Designing a nanobody against a nuclear transport factor 2 family protein

The target, a nuclear transport factor 2 family protein from Actinomycetota: MAKEHPNVMIAREGFEAFEKGDMGWMDEHLSDDVVWHVGGNSKWAGAYEGKAKVLDMFVRQTQAMGSSPDVDIHDILGNDEHVVTLGTARATGPDGSSAEWKYVQVFHIKDGKAVEVWGMAENDAAVDPFLDRLPG

The starting nanobody, numbered sequentially along its chain: QVQLQESGGGLVQPGGSLRLSCAASGTKLSPFFVGWYRQAPGKERELVASIILGYYAYYAESVEGRFTISRDNVKNTLYLQMNSLKPEDTAMYYCRDGNRLSWGQGTQVTVSS

In silico complex, binder last:
């Protein structure tokens, strides 16, 4: 049937690379000046400006959880300017606490690179307490 | 079902060295997160060292410069080389793999004169 939009294919490849622990996709497809918005009201929420700070945030979150991402992608939609991912995320912290939440992640794309990203949970109350419990 | 087996602990004098091993079986060690934690009596379990996303090594401030984490993907084993050991390093040490979220029995490290 019809091929997916190129930006959707790139995003799908990115999630596959991330599942394998390969951060090469982020290095190639995030702009140097990217701004990544973490939603909600946890201690992790806010804007992370610049590729280096975004990568540091992911590394620190991975350290805090001590676990691999557990994400089920429901759909990836997109066009020349945006990619939207819909999914369910699950996380477990080192103290055994856990959370599961539906999420939307929106990527603003320019010249094949994400220049701005918004991550939003369906219900912040389902995830913010878990995130606040993480060390660090 | 993955099994993690910690070993290499023991009693050592201050300034001494130990090498801890964490042998994984059943599945390969996670490319996302592998790490060593420790828990002293009456204290919370704390992250000591980790390898994140295949190549970012992290160390707690209290052990930086003295401990080295490494992994051997052929032997499917995680290591912690501990040098210049101090009494405050005394704890039960546990390894953790990002795809396995339960804790093992650990290996005891005791540093005393």
């Amino acid at each position: 049937m019809a091929k997916e939009h190129p930006n959707v294919m790139i995003a799908r490849e990115g999630f596959e690379a991330f599942e394998k622990g390969d951060m090469g996709w982020m290095d190639e497809h995030l702009s140097d000046d990217v701004v990544w918005h973490v939603g909600g009201n946890s201690k992790w929420a806010g804007a992370y400006e610049g590729k280096a700070k975004v990568l540091d945030m992911f590394v620190r979150q991975t350290q805090a959880m001590g676990s691999s991402p557990d994400v089920d992608i429901h759909d990836i939609l997109g066009n020349d300017e945006h990619v939207v991912t819909l999914g369910t995320a699950r996380a477990t912290g080192p103290d055994g606490s856990s959370a599961e939440w539906k999420y939307v992640q929106v990527f603003h794309i320019k010249d094949g690179k994400a220049v701005e990203v918004w991550g939003m949970a369906e219900n912040d109350a389902a995830v913010d307490p878990f995130l606040d419990r993480l060390p660090g | 079902q993955v099994q993690l087996q910690e070993s290499g602990g023991g009693l050592v004098q201050p300034g001494g060295s130990l090498r801890l091993s964490c042998a994984a079986s059943g599945t390969k060690l996670s490319p996302f997160f592998v790490g060593w934690y420790r828990q002293a009596p009456g204290k919370e379990r704390e992250l000591v060292a980790s390898i994140i996303l295949g190549y970012y090594a992290y160390y707690a401030e209290s052990v930086e410069g003295r401990f080295t984490i490494s992994r051997d993907n052929v032997k499917n084993t995680l290591y912690l080389q501990m040098n210049s050991l101090k009494p405050e390093d005394t704890a039960m040490y546990y390894c953790r793999d990002g795809n396995r979220l339960s804790w093992g029995q650990g290996t005891q490290v005791t540093v005393s004169s």

All structures and binding outcomes here are computed predictions, not measurements.

1. Q: What does F32I, in the binder's CDR1 loop, do? A: Predicted affinity falls sharply. Phe32 rests against the target's Phe18, Glu19, Gly21, Ser68 and Pro69, whereas the Ile32 variant cannot be placed reliably. The smaller side chain probably leaves too much of this patch uncovered. The starting design remains the running best.

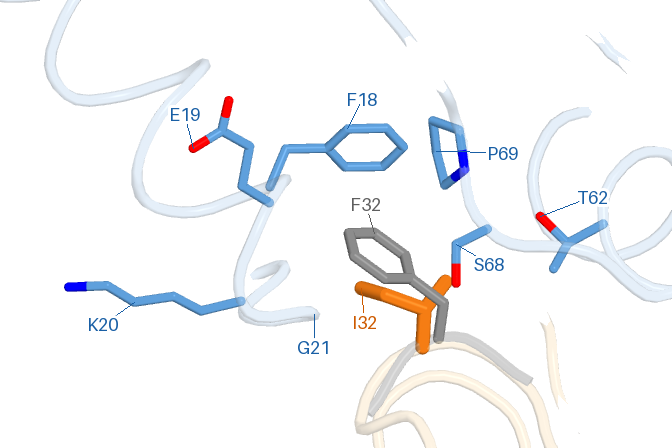
F32I laid onto the earlier pose near target Phe18, Glu19 and Ser68, with the old side chain gray, the new one orange and target residues blue. In every panel, a dashed line is a polar contact in that particular model; the text counts only contacts that most of the models share.

2. Q: How do S30A in CDR1 and Y58S in CDR2 fare together? A: The pair is inferior by the score and is dropped. Binder Ser30 hydrogen-bonds to target Ser68, and binder Tyr58 lies against target Gln63. Losing the serine hydroxyl, the aromatic ring or both could be responsible, but the variant has no dependable pose to inspect.

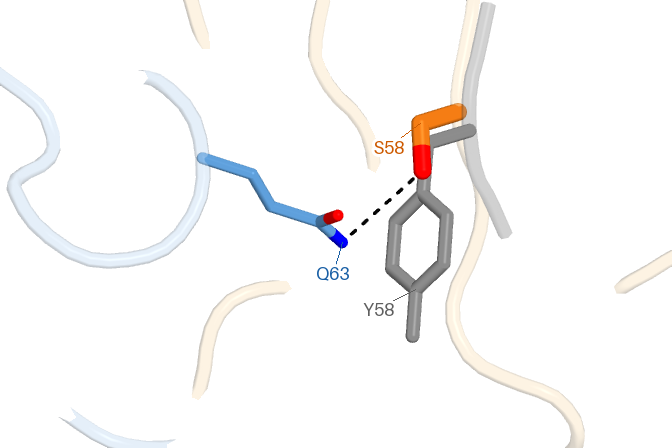
Y58S beside target Gln63.

3. Q: What about G98T and N99S in CDR3? A: They are predicted to be very damaging, and neither is kept. The backbone of Gly98 hydrogen-bonds to target Ser68, as does Asn99. Branched threonine may resist a backbone shape that glycine allows, and serine has less reach than asparagine, though the variant's position is too uncertain to confirm either idea.

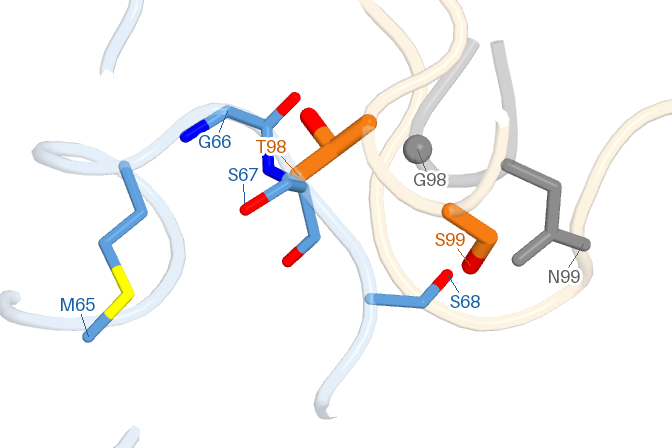
G98T and N99S laid onto the earlier pose, near target Gly66, Ser67 and Ser68.

4. Q: How does F32L in CDR1 compare with the running best? A: The modelled interaction gets much weaker, so Phe32 stays. As with isoleucine, no trustworthy binding pose emerges. In this background, neither aliphatic side chain seems able to replace the ring at the patch around target Phe18.

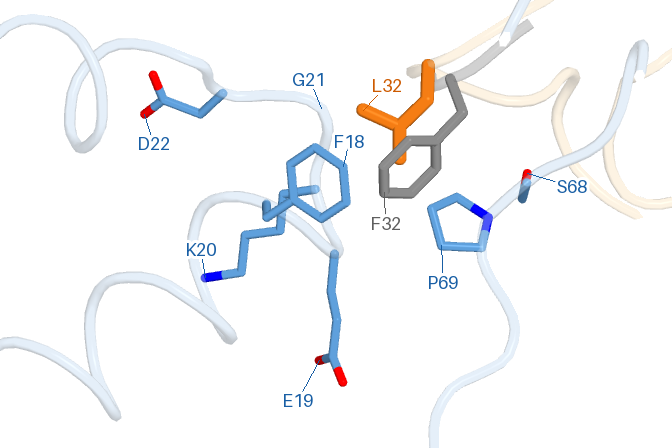
F32L laid onto the earlier pose, near target Phe18, Glu19 and Ser68.

5. Q: What happens when F32I comes with L53F in CDR2? A: Predicted affinity rises, and both changes enter the running best. Ile32 retains only target Glu19 and Ser68 as partners. Meanwhile, where Leu53 meets just target Met23, Phe53 also reaches Phe18, Gly21 and Val59. Since F32I alone is damaging, L53F accounts for the turnaround, probably because its ring takes over surface that Phe32 vacates.

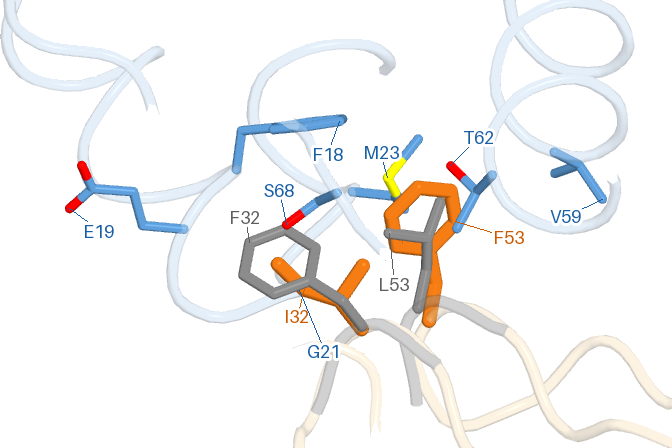
F32I and L53F among target Phe18, Glu19, Met23, Val59 and Ser68.

6. Q: What is the effect of K28V in CDR1 with L101F in CDR3? A: The modelled interaction gets weaker, and the pair is set aside. Neither lysine nor valine at binder position 28 holds a lasting contact, and Phe101 meets target Thr92 just as Leu101 does. The contacts do not explain the decline.

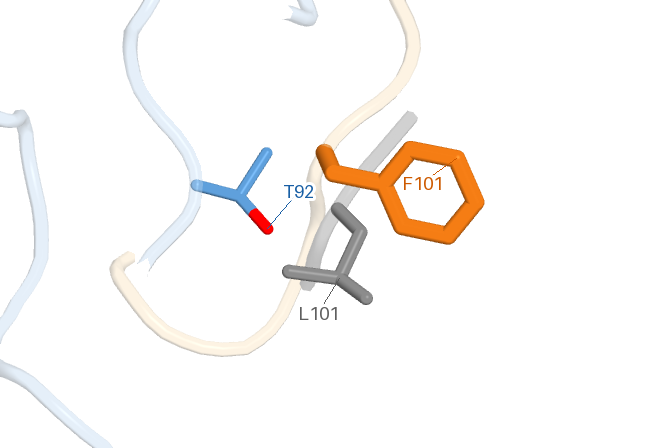
L101F beside target Thr92.

7. Q: What does Y58F in CDR2 do? A: It is predicted to be tolerated, with essentially no difference, so the running best keeps Tyr58. The new ring still lies against target Gln63 and also meets Val59. The tyrosine hydroxyl therefore appears to contribute little.

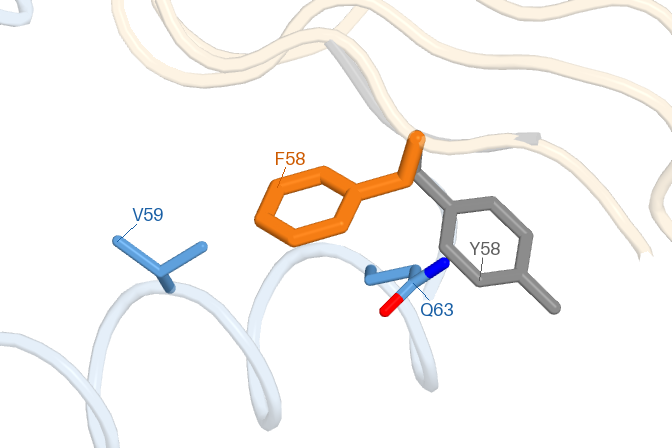
Y58F with target Val59 and Gln63.

8. Q: How about F33I in CDR1 with R96Y in CDR3? A: This variant is far inferior by the score and is discarded. Phe33 covers target Thr62, Gln63 and Gly66, while Arg96 lies against Gly66 and hydrogen-bonds to its backbone. With both replaced, the binder finds no convincing position. The loss of either the flat ring or arginine's long-reaching hydrogen-bond donors could be the cause.

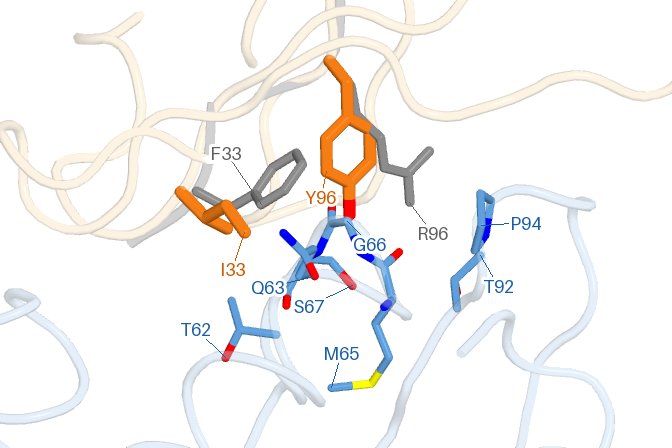
F33I and R96Y laid onto the earlier pose, near target Thr62, Gln63, Gly66 and Thr92.

9. Q: What comes of I32M in CDR1? A: Predicted affinity falls, and Ile32 stays. Methionine keeps the contact with target Ser68 but trades Glu19 for Phe18. Its flexible chain may cost more to hold still, and binder Phe53 already covers Phe18.

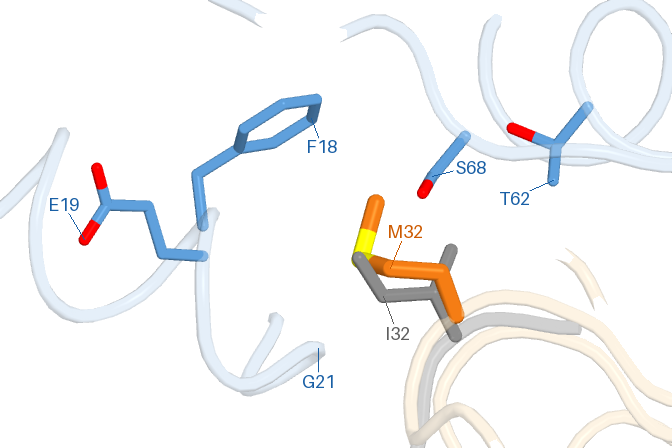
I32M near target Phe18, Glu19 and Ser68.

10. Q: How does I52V in CDR2 fare? A: It is predicted to be advantageous and joins the running best. Valine is one carbon smaller, yet touches the same target helix residues: Val59, Thr62 and Gln63. It may fit the helix more comfortably, although the unchanged contacts offer no direct explanation.

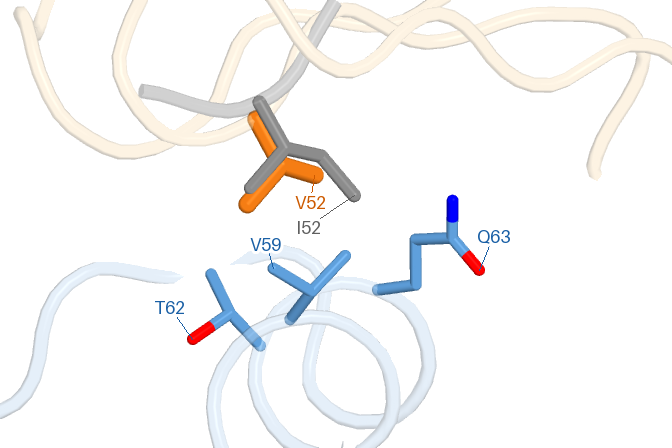
I52V against target Val59, Thr62 and Gln63.

11. Q: What do S50N in CDR2 and R96M in CDR3 do together? A: Predicted affinity falls steeply, and both are left behind. Ser50 only grazes target Gln63, whereas Asn50 sits against it and forms a hydrogen bond. Met96, however, loses arginine's hydrogen bond to target Gly66 and hardly reaches that residue. Target Thr62 also passes from binder Phe33 to Phe53. Losing arginine is a plausible cause, since methionine's side chain cannot donate such a bond, but this step does not separate the changes.

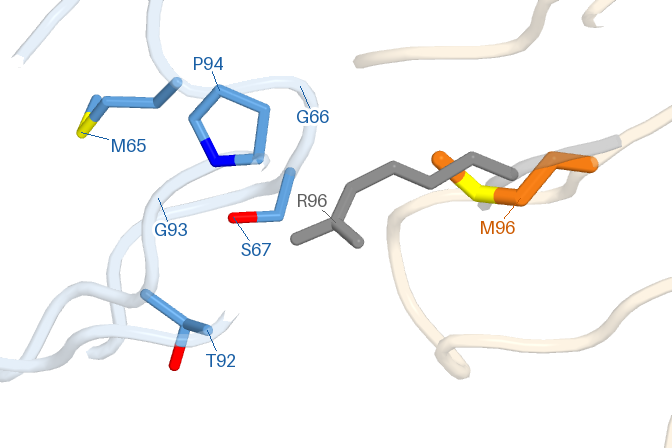
R96M near target Met65, Gly66 and Thr92.

12. Q: What follows from Y55E in CDR2? A: The modelled interaction gets stronger, and Glu55 is carried forward. Tyr55 merely brushes target Met23, and glutamate has no consistent partner. A charged group may suit this peripheral position better than an underused ring, but no new contact accounts for the gain.

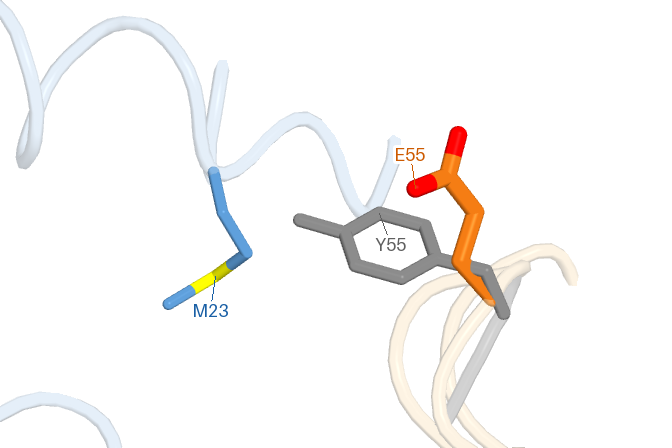
Y55E with target Met23.

13. Q: What happens when A57I accompanies Y58F in CDR2? A: The pair is superior by the score and becomes part of the running best. Neither Ala57 nor Ile57 steadily engages the target, and the binder's ring at position 58 stays on target Gln63. Y58F alone makes no difference in step 7, which hints at a role for Ile57, though the background has since changed. The contacts leave the reason open.

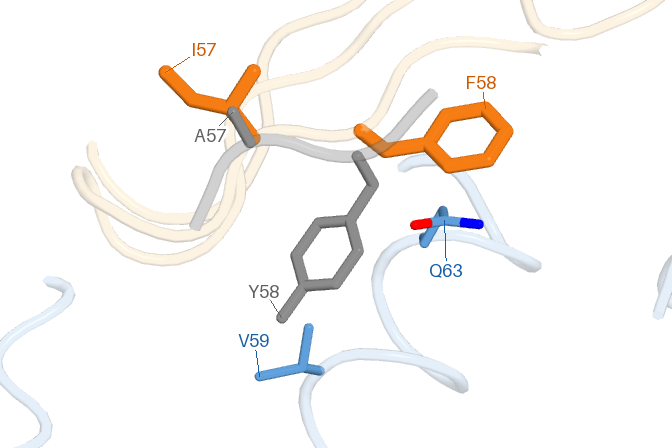
A57I and Y58F with target Val59 and Gln63.

14. Q: How do F58L in CDR2 and G98Q in CDR3 perform? A: They are predicted to be severely damaging and are not kept. Leu58 loses the ring's contact with target Gln63, and Gln98 loses glycine's light touch on target Gly66 and Ser67. The whole binder moves, parting its Pro31, Phe33 and Tyr37 from target Lys20, Thr62 and Pro94, respectively. Either a missing ring or a crowded CDR3 might drive that movement.

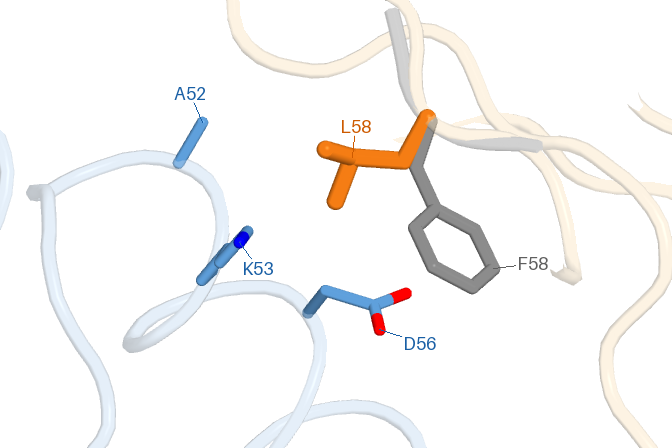
F58L with the old binder laid onto the new pose, near target Ala52, Lys53 and Asp56.

15. Q: What about F53L in CDR2 with D97T in CDR3? A: The modelled interaction gets weaker, so the running best stands. By now Phe53 contacts the target's Phe18, Met23, Phe58, Val59 and Thr62, and leucine gives up Phe58 and Thr62. Thr97 loses aspartate's faint contact with target Gly66. Binder Phe33 and Asn99 pick up target Ser67 and Asp70, respectively, apparently without compensating. Poorer filling of the hydrophobic patch would agree with step 5, but D97T may also contribute.

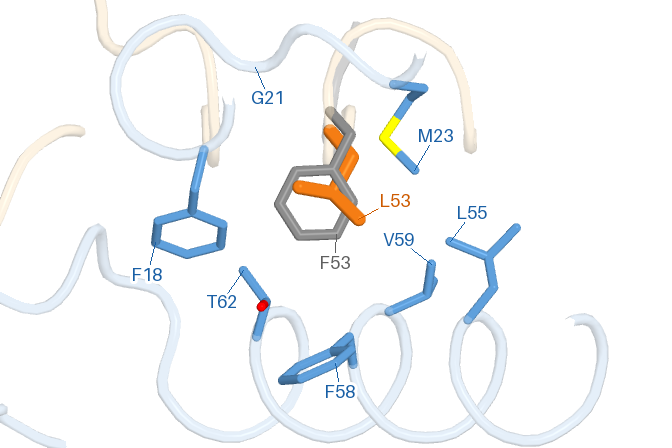
F53L among target Phe18, Met23, Phe58, Val59 and Thr62.

16. Q: What results from I32S in CDR1 with Y56I in CDR2? A: Predicted affinity falls a long way, and the pair is dropped. In the running best, Ile32 only skims the target around Phe18 and Ser68, while Tyr56 leans on target Val59. The variant cannot be positioned with confidence. Even loosely held hydrophobic bulk at 32 may matter, as may the ring at 56.

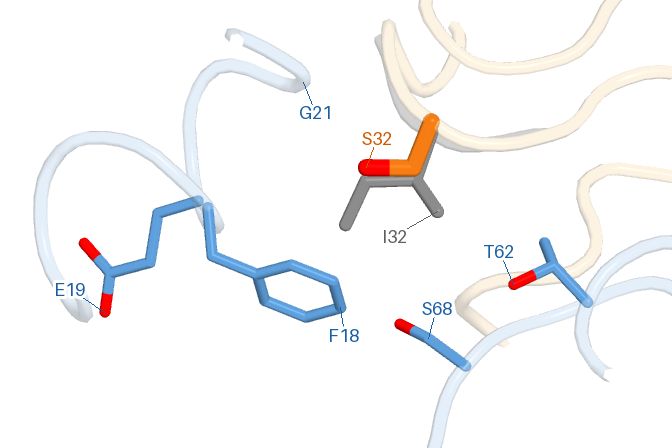
I32S laid onto the earlier pose, near target Phe18, Glu19 and Ser68.

17. Q: How do F33M in CDR1 and Y56R in CDR2 compare with the running best? A: The variant is far inferior by the score and is not adopted. Met33 keeps target Gly66 but loses Thr62 and Gln63, while Arg56 still reaches target Val59. The binder also shifts, taking its Tyr37 off target Pro94. The lost contacts point toward the ring at 33, although a new charge beside hydrophobic Val59 could hurt too.

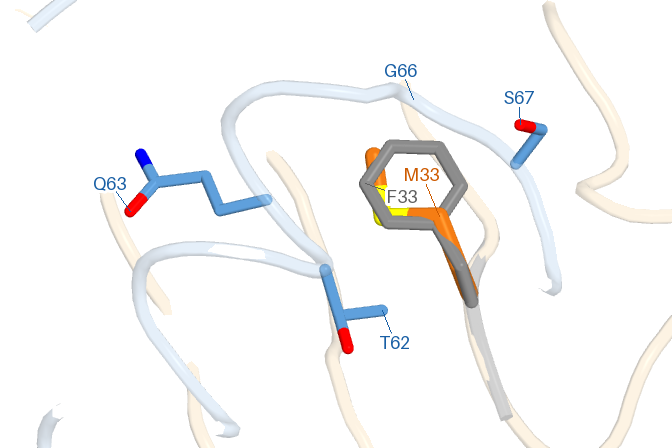
F33M near target Thr62, Gln63, Gly66 and Ser67.

The overall best design carries F32I, I52V, L53F, Y55E, A57I and Y58F. It is far superior to the start by the score, and its interface is predicted with confidence.

Its sequence: QVQLQESGGGLVQPGGSLRLSCAASGTKLSPIFVGWYRQAPGKERELVASIVFGEYIFYAESVEGRFTISRDNVKNTLYLQMNSLKPEDTAMYYCRDGNRLSWGQGTQVTVSS

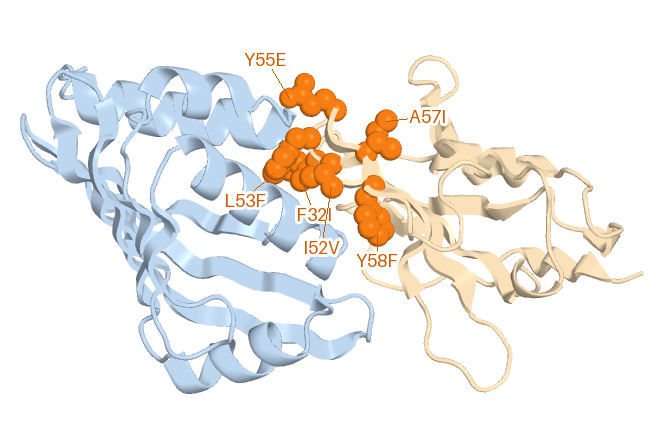
The whole final complex, with the target pale blue, the binder pale orange and side chains that differ from the start as orange spheres.

So what does this target want from a binder? The predictions favor hydrophobic cover for its helical surface. Binder Phe53 fills the patch formed by target Phe18, Met23, Phe58, Val59 and Thr62, and binder Phe33 spans target Thr62, Gln63 and Gly66. A compact Val52 and rings at binder positions 56 and 58 complete the packing around target Val59 and Gln63, helped by framework Leu47. With Phe53 present, isoleucine is preferred to methionine at binder position 32. Glu55 is also favored, as is Ile57 paired with binder Phe58, though neither 55 nor 57 holds a steady contact.

Along the target's loops and neighbouring strand, the favored design makes hydrogen bonds to backbone: Arg96 to target Met65, Gly66 and Thr92, and Trp103 to target Pro94. Binder Tyr37 and Leu101 add packing on target Pro94 and Thr92, respectively.

The predictions argue against removing the binder's ring at 32 without supplying one at 53. They also disfavor every variant that replaces Arg96 or Gly98, or removes a ring at 33, 53, 56 or 58, although those warnings all come from paired changes, so no single position can take the blame.